# Binder variants on the Y122 face of a sigma-70 region 4 domain

Y122 is an aromatic residue on the target, flanked by F121 and F123 and bordered by a strongly basic surface that includes R99, R150 and R154. The target is the RNA polymerase sigma factor 70 region 4 type 2 domain-containing protein from Bacillota; in bacterial sigma factors, region 4 typically helps recognize promoter DNA. Structures and binding effects alike were computed by a model, not measured.

Target sequence: MDEKVVEASYLAYAQPLFLYALSLTKDEQKAEQLVSDAYYKLLCQAQAPAQIKFWLLRVVKTSFIDHYRRQKYRQTINLAQQQATFTPSFEVAILQKERNRRLYFAILSLKYPYNELILLFYFADCSTAELAQYFQLSINQVRVYLHRARKQLREVLADEN

The binder was a 63-residue minibinder. In the starting design, helix 2 set I25, L26 and F29 against Y122, while E27 paired with R99. Helix 3 ran past R150 and on to the loop around D125.

Starting design: MSKAQKLLEKFKSGKLTRSEMQEAILELFFIFISEEISEEEFEKQAREINELKDKKHEYLDKQ

A model of the two together, with the target as the first chain:
Amino acid sequence: MDEKVVEASYLAYAQPLFLYALSLTKDEQKAEQLVSDAYYKLLCQAQAPAQIKFWLLRVVKTSFIDHYRRQKYRQTINLAQQQATFTPSFEVAILQKERNRRLYFAILSLKYPYNELILLFYFADCSTAELAQYFQLSINQVRVYLHRARKQLREVLADEN
Amino acid sequence: MSKAQKLLEKFKSGKLTRSEMQEAILELFFIFISEEISEEEFEKQAREINELKDKKHEYLDKQ
């Protein structure tokens, strides 16, 4: 892969990709590893994928399932130590505003697929057409799910006034 | 002109960077969530945001 294409992709998508990876792992170091691995795999491609952002998101999700699904069972002993502090040290500009951090963590409290759909729409610059393709849904189904997710978040965030 | 209308106009302009567009879409989301509006009005605004984002993504792909 042309390194300039990979660099442009990193400047454009690394932060939203990290936020997606973090939503899956709930662990900053694991999220950084997933993002790093995804960009390494991109660099190793012979040709740029047609939709680099979509491809990166899928690589992160696939790698998460392959690498961390089994570790959930083995990491039960350390759960109490990890739940005390979930503050990203990775510099993500969008999360520096307290309001945006509250939204991000409120999204993480939603159930699948609502949490991923609304996260990708608002934090990963995904269109409804891209979400439909990614989740194998119709565009109308995506719109219904996003509406339901927004309504749930409206109720959650109203209680914090 | 309301804060929401000003943000929508900026979004439509196509002159925002990716970072600025991401901040604008989040600001629009908070404006729409924090307002006490009917479910019908919320659905209308949500549809408008979806359409604006789809249209914006189409332009970025062509460049």

Each variant below was compared with the working design, meaning the best one so far.

## 1. L26Q and E36W

This variant changed L26 on helix 2 to glutamine and E36 in the following loop to tryptophan. It was predicted to bind more weakly than the working design, which stayed as it was. L26 had rested on the target's I94 and Y122, and E36 had only grazed R154. The model gave no reliable placement for either new side chain. Glutamine is a poorer match for a greasy contact, which may have contributed, but the two changes can't be separated.

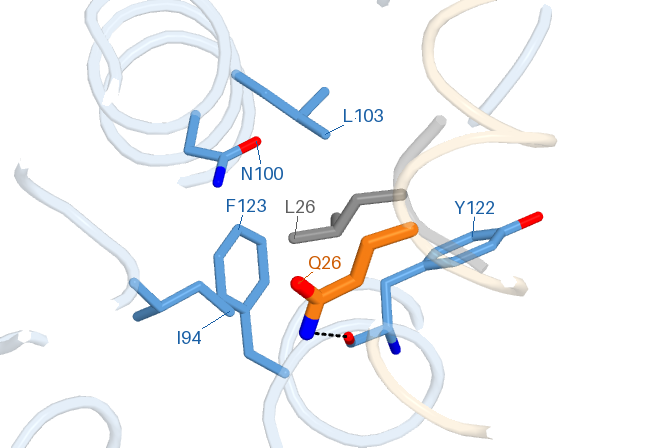
Close-up of L26Q near the target's I94, N100, L103, Y122 and F123, with the old side chain in gray, the new one in orange and the target's residues in blue. Dashes in these pictures mark polar contacts in a single prediction; the text follows the consensus of the predictions, so the two can differ.

## 2. E27R

Here E27 on helix 2 became arginine, and the variant scored below the working design, which was kept. E27 had formed a salt bridge with the target's R99. Arginine put a positive charge where a negative one had been, so repulsion from R99 is a likely reason, although the new side chain's position was uncertain.

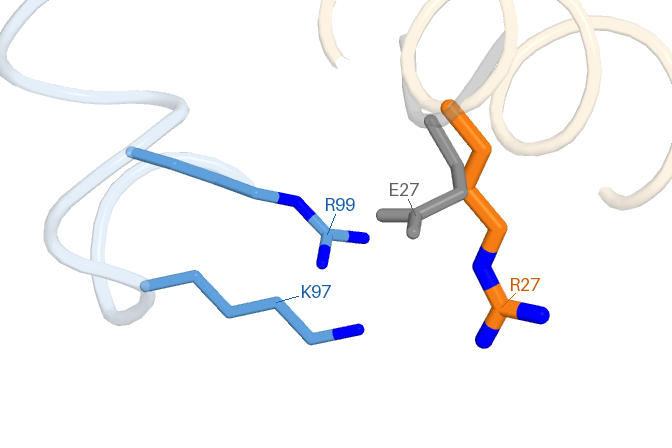
Close-up of E27R near the target's K97 and R99.

## 3. E35L

Leucine replaced E35, in the loop between helices 2 and 3. By the model, this variant was less likely to bind, and the working design stood. E35 had met R154 through a hydrogen bond from its backbone, which a side-chain change need not remove. The loss may instead reflect a missing negative charge beside a basic residue, but the leucine was not placed confidently enough to check.

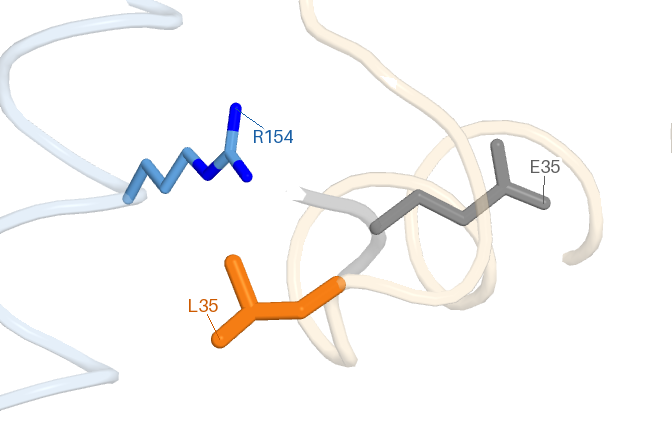
Close-up of E35L near the target's R154.

## 4. E36A

The next loop residue, E36, was cut back to alanine. The predicted effect was negative, and the change was not carried forward. E36 had made only slight contact with R154, so contacts alone explain little. Losing a negative charge near that arginine is a plausible cause, with no dependable view of the new contacts to confirm it.

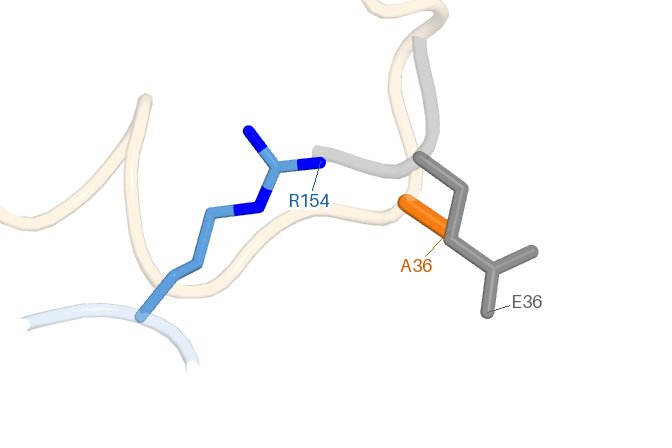
Close-up of E36A near the target's R154.

## 5. E23Q and N50P

This variant combined glutamine at E23 on helix 2 with proline at N50 on helix 3. The modelled interaction became far weaker, and the working design was retained. E23 had been at the edge of I94 and K97, whereas N50 had sat against T128 and hydrogen-bonded to R150. Proline commonly disrupts helices, which makes it a suspect, but the pair was never split and neither residue was placed reliably.

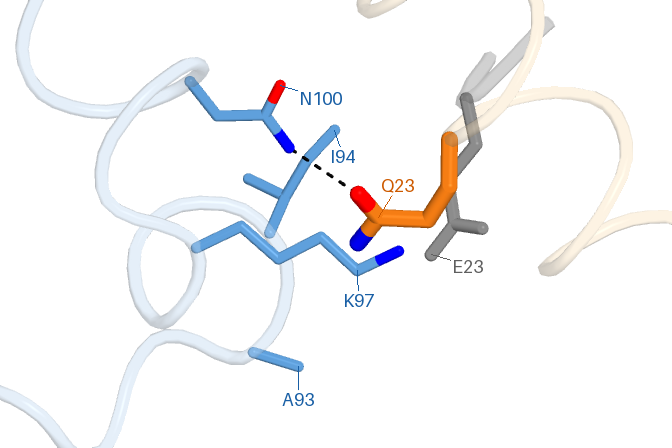
Close-up of E23Q near the target's A93, I94, K97 and N100.

## 6. F29V

F29, on helix 2, was changed to valine. The variant was predicted to bind more weakly, leaving the working design in place. The phenylalanine had reached L103, Y122, R150 and L153 at once. Valine is smaller and not aromatic, so it probably filled that space less well, though its own contacts could not be modelled with confidence.

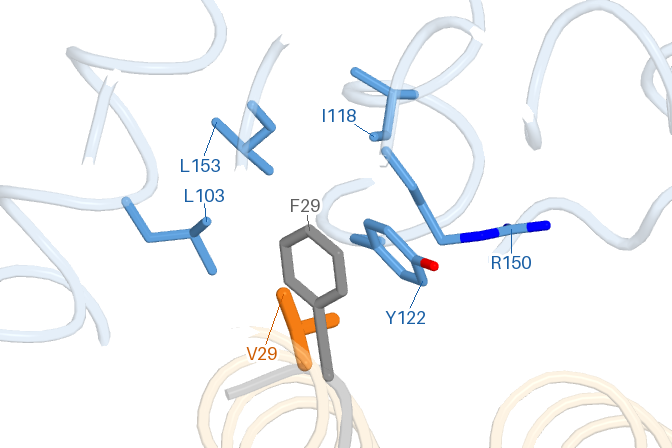
Close-up of F29V near the target's L103, I118, Y122, R150 and L153.

## 7. F30L and A46K

F30 on helix 2 became leucine, and A46 on helix 3 became lysine. Together they scored below the working design, which did not change. F30 had covered R99 and L103; A46 had nestled against R150. Lysine would bring a second positive charge toward that arginine, a possible cost, but the leucine may share the blame and the new arrangement was unclear.

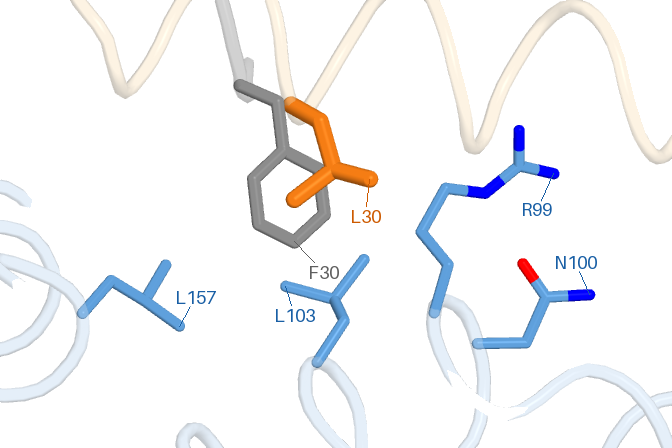
Close-up of F30L near the target's R99, N100, L103 and L157.

## 8. E27W and F30T

Two helix 2 residues changed here: E27 to tryptophan and F30 to threonine. The pair was less likely to bind, by the model, and was dropped. The old E27 had paired with R99, and the old F30 had lain over R99 and L103. The variant gave up both a negative charge and an aromatic ring beside R99, which may explain the loss, but which change mattered more is unknown, and no trustworthy new contacts emerged.

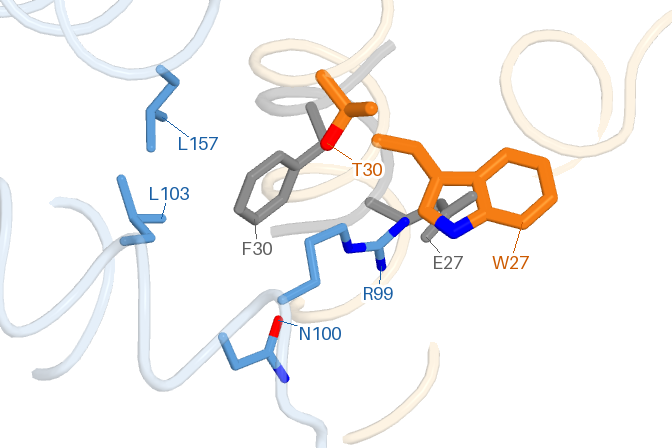
Close-up of E27W and F30T, with the variant laid onto the earlier design's pose, near the target's R99, N100, L103 and L157.

## 9. H57R

Arginine took the place of H57, near the end of helix 3. The predicted effect was about neutral, so the working design was kept. H57 had touched S127 and E130, with a hydrogen bond to E130. R57 instead formed a salt bridge with D125, but it also came close to the target's own K53, which is positively charged. Attraction and repulsion may have roughly cancelled, alongside small contact shifts elsewhere.

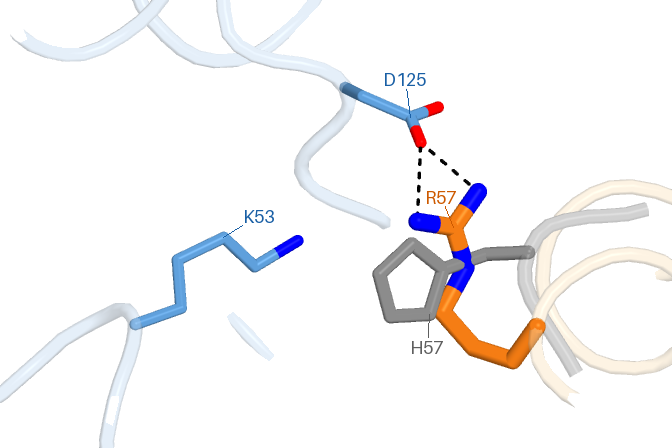
Close-up of H57R near the target's K53 and D125, with the old binder laid onto the new pose.

## 10. L26H and F30Q

Histidine at L26 was joined by glutamine at F30, both on helix 2. The modelled interaction got weaker, and neither change was kept. L26 had covered I94 and Y122, and F30 had covered R99 and L103. Both replacements were more polar, which probably suited the hydrophobic parts of these contacts less well. Their separate effects, and their final positions, remained unresolved.

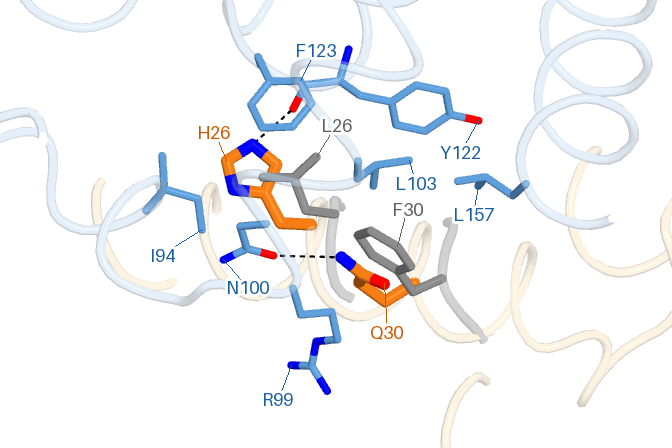
Close-up of L26H and F30Q near the target's I94, R99, N100, L103, Y122, F123 and L157.

## 11. E43D and N50Y

On helix 3, E43 was shortened to aspartate and N50 was enlarged to tyrosine. The variant scored level with the working design and did not replace it. Y50 kept the hydrogen bond to R150 and added contact with F121, R143 and L146. D43, in contrast, lost most of E43's contact with H147, and Q22 lost its hydrogen bond to the backbone of F123. The gains and losses may have offset each other.

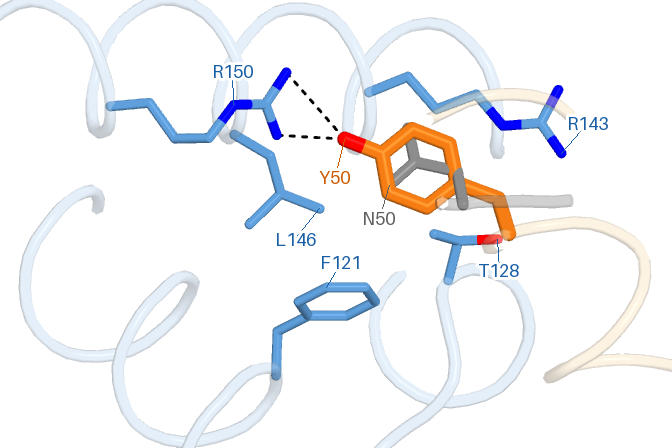
Close-up of N50Y near the target's F121, T128, R143, L146 and R150.

## 12. I33T and A46S

This variant changed I33 on helix 2 to threonine and A46 on helix 3 to serine. It was predicted to bind more tightly and became the working design. I33 had touched R154 and L157; T33 kept only R154. S46 stayed against R150, and F42 gained contact with K151. Small polar side chains may suit these arginines better than purely hydrophobic ones, but the two changes were not tested apart.

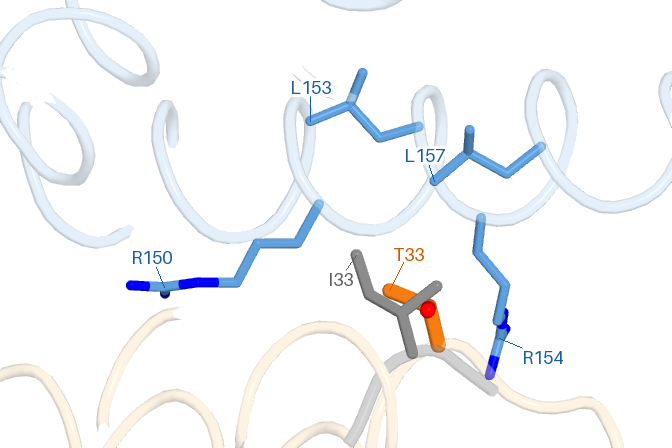
Close-up of I33T near the target's R150, L153, R154 and L157.

## 13. Q22N and F30Y

Built on that new working design, this variant put asparagine at Q22 and tyrosine at F30, both on helix 2. The model predicted much tighter binding, and both changes were carried forward. Y30 kept F30's contacts with R99 and L103 and added a hydrogen bond to R102. N22 moved its contact from I94 to D125, while E23 gained a hydrogen bond to N100. Keeping the ring while adding a polar group offers a reasonable explanation, but Q22N may also have helped.

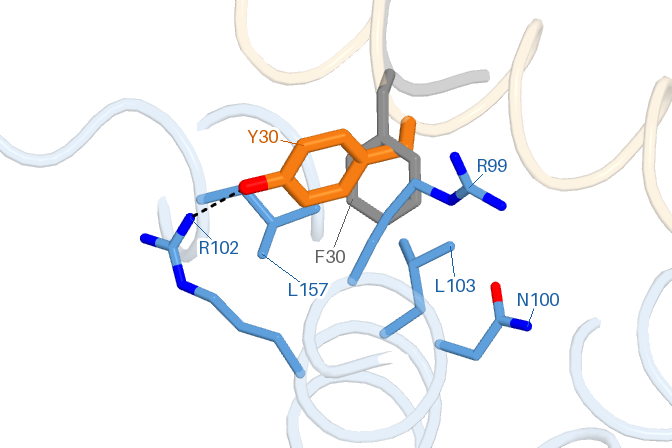
Close-up of F30Y near the target's R99, N100, R102, L103 and L157.

## 14. L26Y and E43D

Tyrosine replaced L26 on helix 2, and aspartate replaced E43 on helix 3. This variant scored below the working design, which went on unchanged. Y26 gained contact with N100 and L103 and a hydrogen bond to the backbone of N100, and D43 hydrogen-bonded to H147. E23, however, lost its hydrogen bond to N100. The listed contacts mostly improved, so they do not explain the drop.

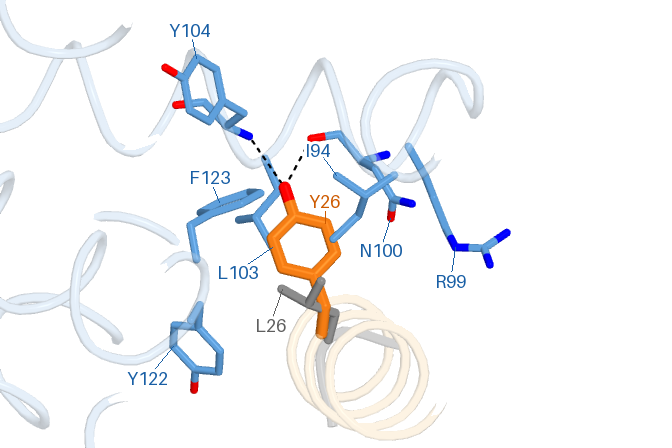
Close-up of L26Y near the target's I94, R99, N100, L103, Y104, Y122 and F123.

## 15. L26E

With L26 changed to glutamate on its own, the predicted effect was strongly negative, and the working design was retained. L26 had touched I94, Y122 and F123; E26 kept only F123. Nearby, E23 lost its links to K97 and N100, and E27 lost contact with R99. A charged side chain was probably a poor fit for this largely hydrophobic patch.

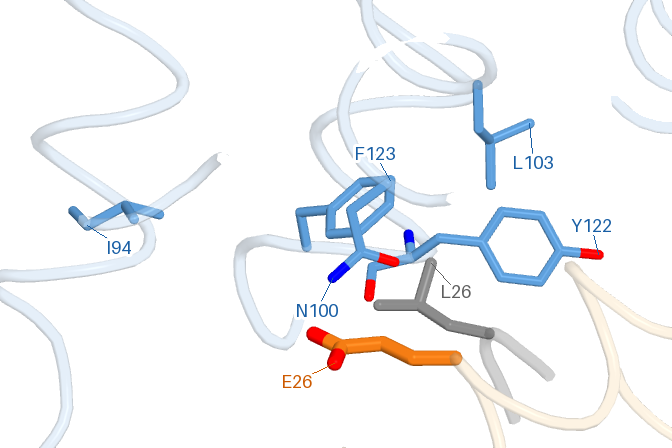
Close-up of L26E near the target's I94, N100, L103, Y122 and F123.

## 16. I49T

I49, on helix 3, was changed to threonine. The variant scored far above the working design and replaced it. T49 still touched F121 and Y122, as I49 had. Elsewhere, S46 gained a hydrogen bond to R150, K53 a salt bridge with D125, and T33 contact with R154. Those gains may account for the improvement, but how the threonine brought them about is not clear from the contacts.

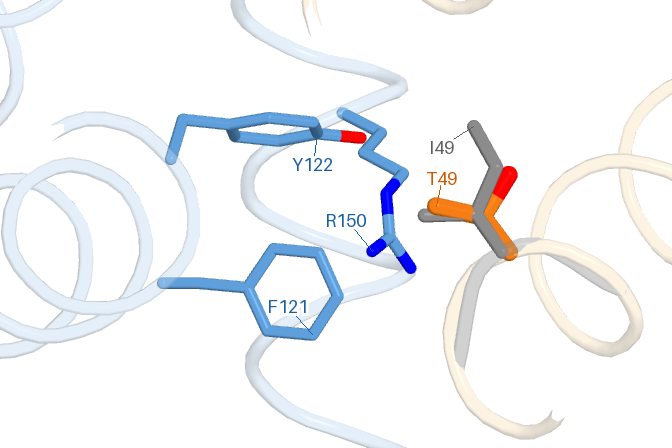
Close-up of I49T near the target's F121, Y122 and R150.

## The final design

The last variant was the best overall and was predicted to bind far more tightly than the starting design. It carried Q22N, F30Y, I33T, A46S and I49T.

Final design: MSKAQKLLEKFKSGKLTRSEMNEAILELFYIFTSEEISEEEFEKQSRETNELKDKKHEYLDKQ

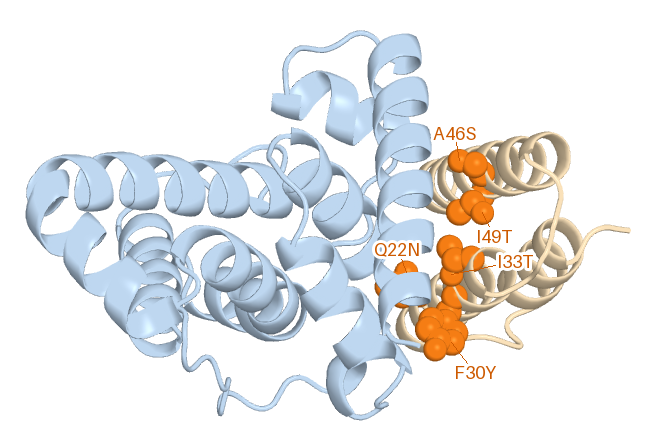
The whole final complex, with the target in pale blue, the binder in pale orange and the side chains that differ from the start as orange spheres.

## What this target wants from a binder

The predictions favored a hydrophobic core on helix 2, set against Y122 and its neighbors. Position 26 was best left as leucine: glutamate alone was far worse, and glutamine, histidine and tyrosine each appeared in weaker pairs. At position 29, phenylalanine was favored over the smaller valine. Position 30 seemed to want an aromatic ring, ideally with a polar group, since tyrosine came in with a large gain, though alongside Q22N.

Around the basic surface, the predictions favored keeping the acidic residues. E27 faced R99, and reversing its charge was unfavorable; replacing E35 or E36 near R154 also cost predicted binding. Small polar side chains at 33 and 46 looked suitable near R154 and R150, but they were tested only together. Lysine at 46 is best treated with caution, as it appeared only in a weaker pair.

On helix 3, threonine at 49 was the clearest single gain, beside F121 and Y122. N50 linked to T128 and R150; tyrosine there was tolerated alongside E43D, while proline appeared in a much weaker pair. Toward the end of the helix, K53 and K56 paired with D125 in the final model, and position 57 accepted histidine or arginine about equally in the starting background.